# Substitutions in an antibody Fv against a Rhizobium protein

The target was the arginyl tRNA synthetase N-terminal domain-containing protein from Rhizobium.

Target sequence: MSVKSAALAALASAYKLNGLEAAPSVVRSTKPEFGDLQCNDMMPLAKAAGKTARELAASVATAAHHDVFEDVSVAGPGFLNFRLSNETIAQRRQLCWEIPR

Starting Fv, with heavy (HC) and light (LC) chains each numbered sequentially: VH: QVQLVQSGAEVKKPGSSVKVSCKASGYTYTSYDIHWVRQAPGQGLEWIGYINIGDGFREYNQNFKDKATITADESTNTAYMELSSLRSEDTAFYFCARIGYKRHYWGQGTTVTVSS VL: DIQLTQSPSSLSASVGDRVTMSCKSSQSYLNPLIWRLWIAWYQQKPGKAPKLLIYWLSYLSSGVPSRFSGSGSGTDFTLTISSLQPEDIATYYCHQKELLLTFGGGTKLEIK

All structures and binding effects described here were predicted by computation, not measured at the bench.

## Round 1: LC Trp38 to alanine

Alanine went in place of LC Trp38, which had rested on target Ser59 and Thr62, hydrogen-bonding to the latter. With this substitution, predicted association improved, and the variant became the working design. Alanine only grazed Thr62, but HC Tyr29 and Ser31 gained hydrogen bonds while other contacts lapsed. Removing the bulky ring perhaps let the Fv settle differently.

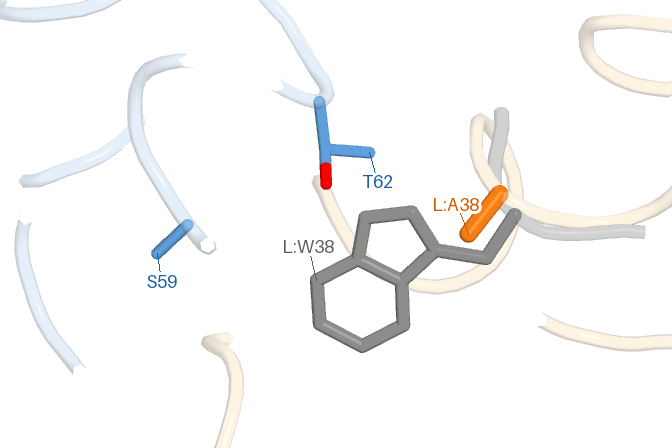
Alanine (orange) in place of LC Trp38 (gray), with target Ser59 and Thr62 in blue. The close-ups each come from a single predicted structure, whose polar contacts are dashed; the text goes by what most predictions agree on, which may be fewer bonds.

## Round 2: HC Gly54 to valine, LC Tyr29 to isoleucine

Valine replaced HC Gly54, which had brushed target Phe34, and isoleucine replaced LC Tyr29, which had no stable contact. Built into the working design, the pair preserved predicted binding and was not kept. Neither new side chain engaged the target any further.

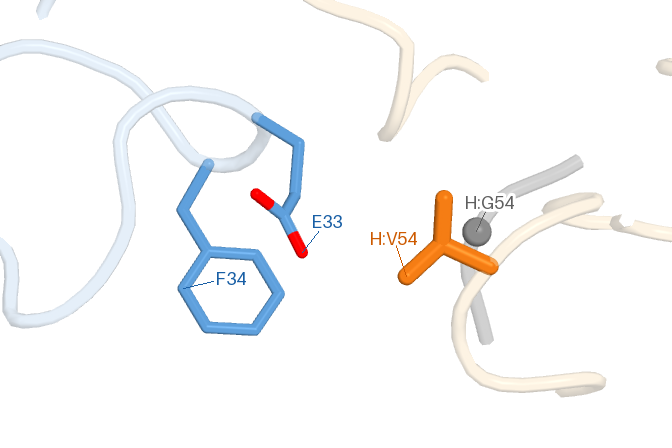
Valine in place of HC Gly54, near target Glu33 and Phe34.

## Round 3: HC Asn52 to aspartate, LC Ala38 to isoleucine

Aspartate went in place of HC Asn52, which had skimmed target Phe34 and Val74, and isoleucine in place of LC Ala38, beside target Thr62. This variant was predicted to bind far worse. It gave no reliable pose, so contacts could not explain the loss.

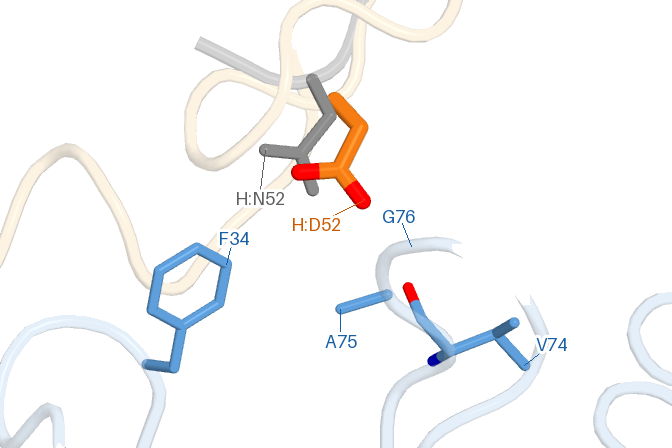
Aspartate in place of HC Asn52, overlaid on the earlier pose near target Phe34 and Val74.

## Round 4: HC Tyr32 and Lys102 to arginine

Arginines replaced HC Tyr32, in slight contact with target Arg83, and HC Lys102, hydrogen-bonded to the target Phe69 backbone. With both, modelled association improved, and they were carried forward. HC Arg102 bonded to the backbones of target Asp67 and Phe69 and lay against Glu70, while HC Arg32 only brushed target Glu33. The broad guanidinium group plausibly suited this acidic stretch, though neither substitution was tested alone.

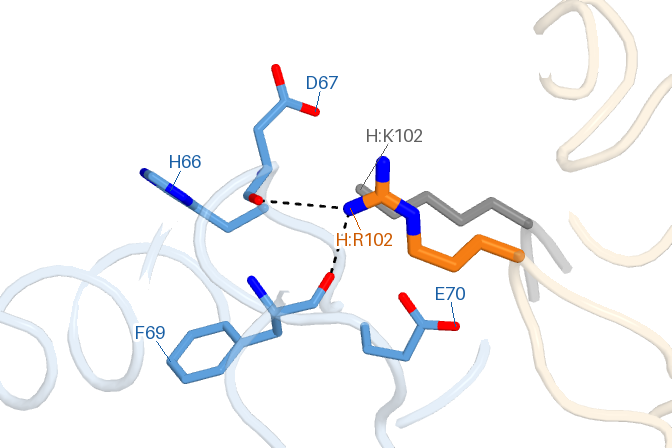
Arginine in place of HC Lys102, with target Asp67, Phe69 and Glu70.

## Round 5: HC Tyr29 to phenylalanine, HC Asp55 to arginine

Phenylalanine replaced HC Tyr29, then grazing target Pro32 and Glu33, and arginine replaced HC Asp55, hydrogen-bonded to the target Gly76 backbone. In the working design, they greatly loosened predicted binding. No dependable pose emerged, but arginine's side chain could not have accepted that hydrogen bond, which may have contributed.

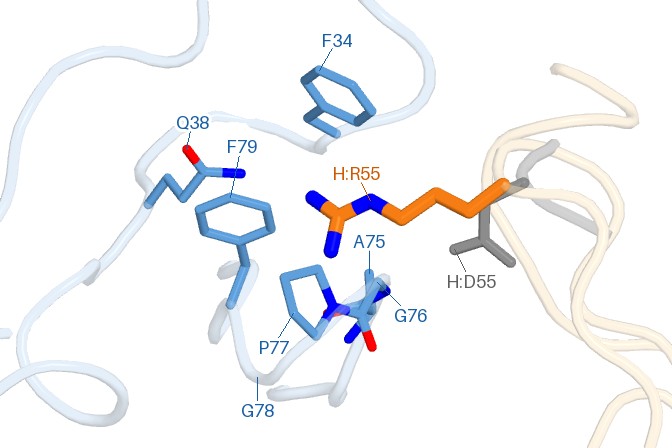
Arginine in place of HC Asp55, overlaid on the earlier pose near target Gly76 and Pro77.

## Round 6: HC Arg103 to proline

Proline went in place of HC Arg103, which had formed a salt bridge with target Glu70. This variant was expected to bind worse. Proline still touched Glu70 but offered no charge, and HC Arg102 lost its packing there. The missing bridge was the likely cause, perhaps alongside a stiffened loop.

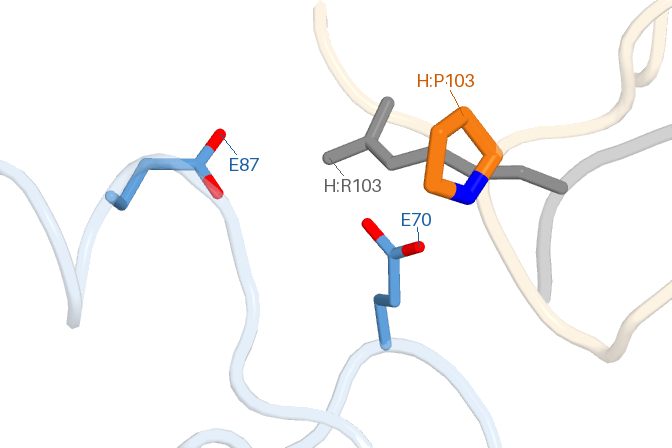
Proline in place of HC Arg103, with target Glu70 and Glu87.

## Round 7: HC Tyr101 to aspartate, LC Ala38 to isoleucine

Aspartate replaced HC Tyr101, which had hydrogen-bonded to target Thr62 and, through its backbone, Asp71. Isoleucine replaced LC Ala38, lightly touching Thr62. With these, computed association deteriorated. Isoleucine packed against Thr62 and aspartate bonded to the target Val72 backbone, but HC Arg102 lost contacts. An acid against Asp71, or renewed bulk at LC 38, may have been unwelcome.

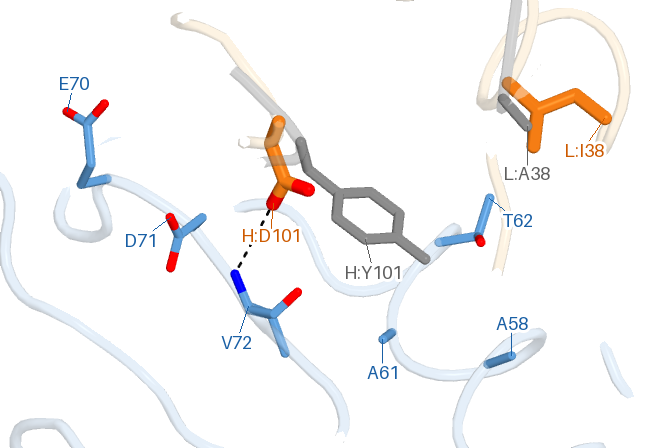
Aspartate in place of HC Tyr101 and isoleucine in place of LC Ala38, with target Thr62, Asp71 and Val72.

## Round 8: HC Tyr27 and LC Leu99 to glutamine

Glutamines replaced HC Tyr27, packed against and hydrogen-bonded to target Arg83, and LC Leu99, resting on target Arg54. Introduced together, they loosened predicted binding. The glutamines merely skimmed target Arg83 and Glu55, respectively, suggesting that lost packing against one or both arginines mattered.

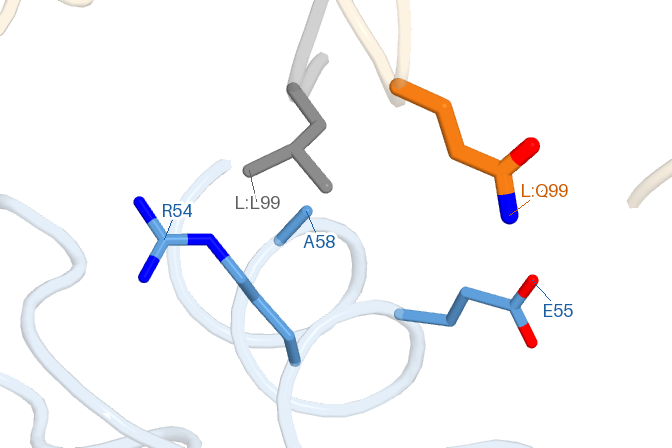
Glutamine in place of LC Leu99, with target Arg54, Glu55 and Ala58.

## Round 9: HC Thr30 to arginine, HC Tyr101 to serine

Arginine went in place of HC Thr30, which had leaned on target Arg83, and serine in place of HC Tyr101, the partner of target Thr62 and Asp71. The prediction for this variant was worse binding. Serine hydrogen-bonded to target Asp71 and the Val72 backbone, whereas arginine hardly reached target Glu33. Packing lost at either position could have been responsible.

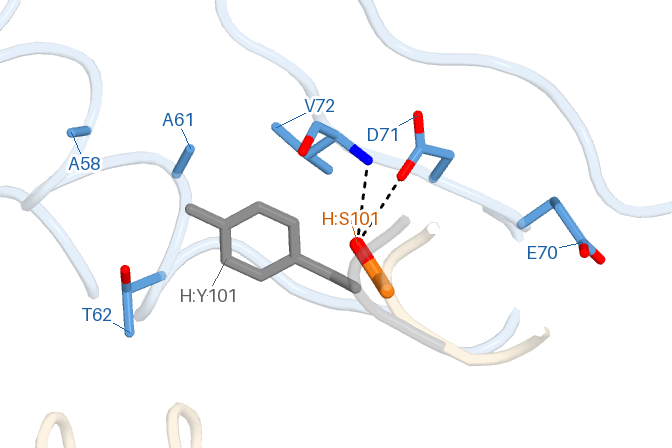
Serine in place of HC Tyr101, with target Thr62, Asp71 and Val72.

## Round 10: HC Thr28 to arginine, HC Phe57 to threonine

Arginine replaced HC Thr28, just touching target Pro32, and threonine replaced HC Phe57, which had covered target Arg54 and Gly76. With this pair, modelled association deteriorated. The arginine formed a salt bridge with target Asp36, but threonine made no lasting contact. The new bridge apparently could not offset losing the ring and some HC Arg102 contacts.

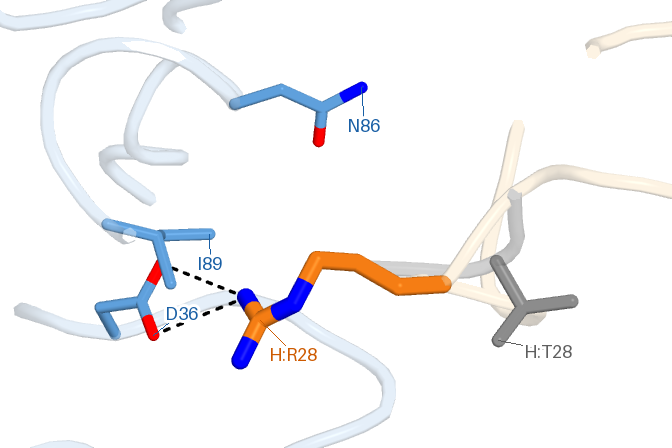
Arginine in place of HC Thr28 near target Asp36 and Ile89, with the old binder overlaid on the new pose.

## Round 11: HC Phe57 to glycine, HC Arg103 to histidine

Glycine replaced HC Phe57, the ring over target Arg54 and Gly76, and histidine replaced HC Arg103, paired with target Glu70. Built into the working design, they sharply loosened predicted binding. The pose was uncertain, but removing a ring and a full positive charge probably cost two anchors.

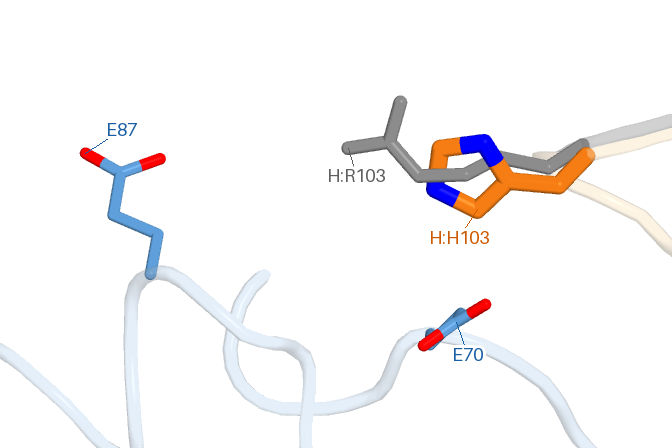
Histidine in place of HC Arg103, with target Glu70 and Glu87.

## Round 12: HC Tyr101 to lysine, LC Lys97 to glutamine

Lysine replaced HC Tyr101, bonded to target Thr62 and Asp71, and glutamine replaced LC Lys97, which had grazed Thr62. This variant was computed to bind far worse. Without a trustworthy pose, the cause remained unclear.

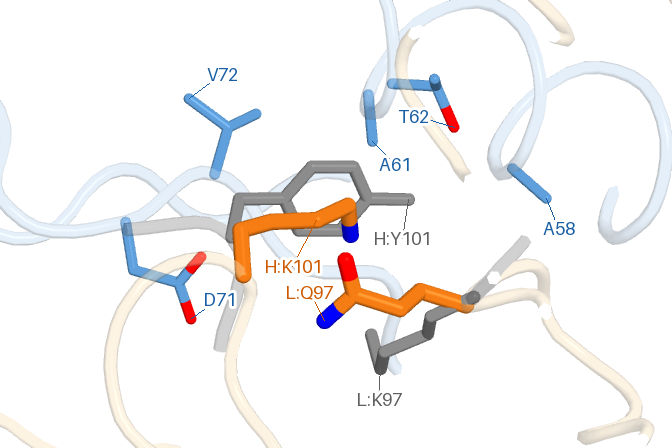
Lysine in place of HC Tyr101 and glutamine in place of LC Lys97, with target Thr62 and Asp71.

## Round 13: HC Tyr101 to serine, LC Glu98 to glutamine

Serine went in place of HC Tyr101, against target Thr62 and Asp71, and glutamine in place of LC Glu98, which had brushed target Ala58 and Thr62. With these, predicted association improved, and both entered the working design. Serine again bonded to target Asp71 and the Val72 backbone, while glutamine's contacts stayed light. The contrast with round 9 suggested that HC Arg30 had hurt there, that neutralizing LC Glu98 helped here, or both.

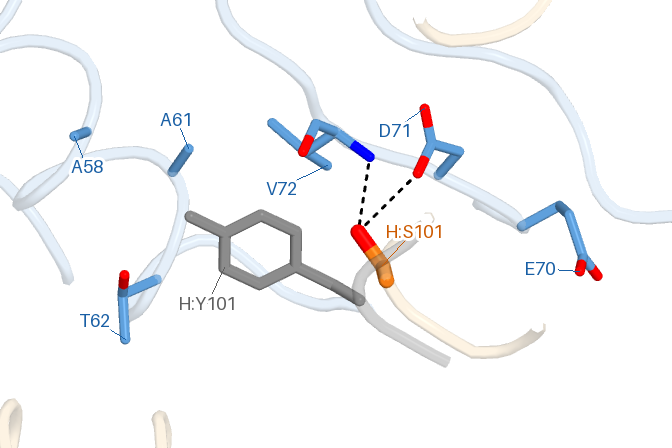
Serine in place of HC Tyr101, beside target Asp71 and Val72.

## Round 14: HC Phe57 to isoleucine, HC Arg103 to glutamate

Isoleucine replaced HC Phe57, then spanning target Arg54, Gly76 and Pro77, and glutamate replaced HC Arg103, bridged to target Glu70. In the working design, they greatly weakened modelled binding. Isoleucine reached only Gly76, and glutamate sat close to Glu70. Reduced packing and charge repulsion probably both contributed.

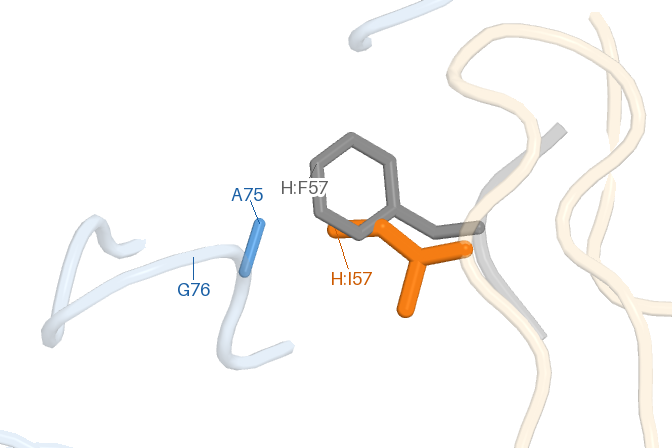
Isoleucine in place of HC Phe57 near target Ala75 and Gly76, with the old binder overlaid on the new pose.

## Round 15: HC Asp55 to threonine, LC Leu99 to phenylalanine

Threonine replaced HC Asp55, bonded to the target Gly76 backbone, and phenylalanine replaced LC Leu99, lying against target Arg54 and Ala58. This variant was predicted to bind far worse. The pose shifted: threonine met target Glu33, phenylalanine kept only Ala58, and HC Tyr50 and Phe57 let go of target Arg54. Either the lost hydrogen bond or the added bulk might have dislodged this patch.

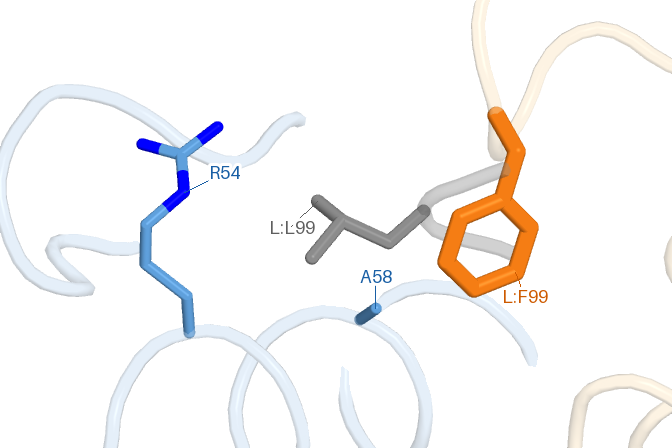
Phenylalanine in place of LC Leu99, with target Arg54 and Ala58.

## Round 16: HC Arg102 to tyrosine, LC Ile34 to methionine

Tyrosine replaced HC Arg102, which had held target Phe69 and Glu70, and methionine replaced LC Ile34, nestled against target Leu17, Thr62 and Ala63. With both, computed association deteriorated severely. No reliable pose was found, leaving lost charge and altered hydrophobic fit as guesses.

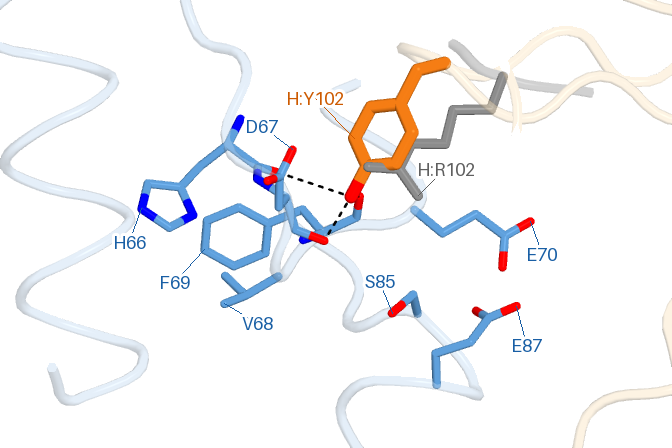
Tyrosine in place of HC Arg102, with target Asp67, Phe69 and Glu70.

## Round 17: LC Leu37 to lysine, LC Tyr59 to arginine

Lysine went in place of LC Leu37, which had touched target His65, and arginine in place of LC Tyr59, which had no regular partner. Built into the working design, they tightened predicted binding and were kept. Lysine lay along target Thr62, Ala63 and His65, hydrogen-bonding to the last two backbones, and arginine formed a salt bridge with target Asp67. Positive charge plausibly suited the carbonyls at the helix end and the acidic loop beyond, though the two contributions were not separated.

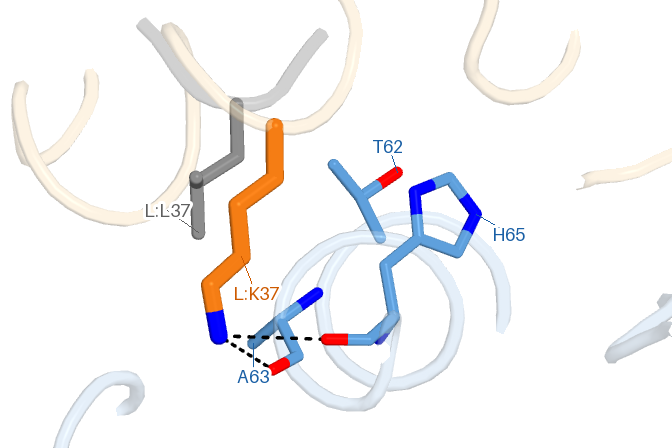
Lysine in place of LC Leu37, with target Thr62, Ala63 and His65.

## Round 18: HC Thr28 and LC Ser61 to alanine

Alanines replaced HC Thr28 and LC Ser61, neither in sustained contact with the target. This variant was expected to bind about the same, and was not adopted. The alanines also stayed free, presumably explaining the indifference.

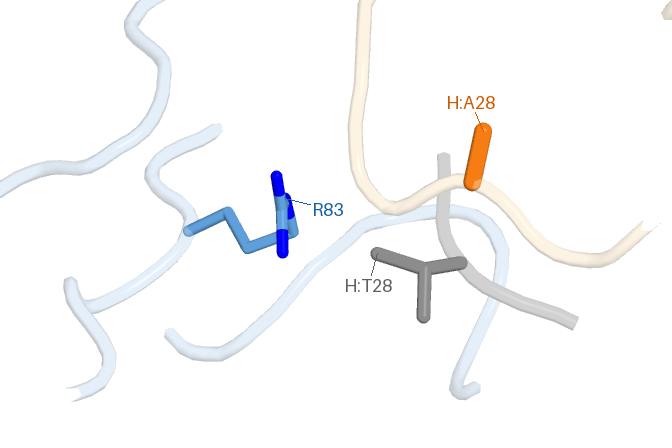
Alanine in place of HC Thr28, with target Arg83.

## The final design and what the target wants

The best design came from round 17 and was predicted to bind far better than the start, with a confidently modelled interface. It carried HC Arg32, Ser101 and Arg102, and LC Lys37, Ala38, Arg59 and Gln98.

Final sequence: VH: QVQLVQSGAEVKKPGSSVKVSCKASGYTYTSRDIHWVRQAPGQGLEWIGYINIGDGFREYNQNFKDKATITADESTNTAYMELSSLRSEDTAFYFCARIGSRRHYWGQGTTVTVSS VL: DIQLTQSPSSLSASVGDRVTMSCKSSQSYLNPLIWRKAIAWYQQKPGKAPKLLIYWLSRLSSGVPSRFSGSGSGTDFTLTISSLQPEDIATYYCHQKQLLLTFGGGTKLEIK

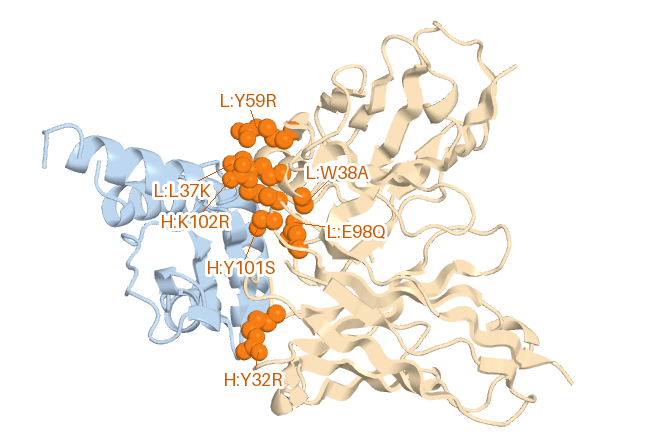
The final complex, with the target pale blue, the binder pale orange and the changed side chains as orange spheres.

The predictions favored positive charge facing the target's acidic stretch: HC Arg102 and Arg103 at target Glu70, and LC Arg59 at target Asp67. Nearby, they favored hydrogen-bond donors, with a long lysine at LC 37 reaching the helix end and a small, neutral serine at HC 101 meeting target Asp71 and Val72.

Around target Arg54 and Gly76, the preferred arrangement combined an aromatic ring at HC 57, leucine at LC 99, hydrogen bonds from HC Tyr50 and Asp55, and a salt bridge from HC Glu59. Hydrophobic LC Leu33 and Ile34 covered target Leu17, LC Trp56 lay against target His65, and alanine was preferred to tryptophan at LC 38.

The predictions argued against removing the charge at HC 102 or 103, losing the ring at HC 57, replacing HC Asp55 or LC Leu99, and putting either charge at HC 101. Of these warnings, only that for HC 103 had support from a single substitution; the rest were inferred from pairs.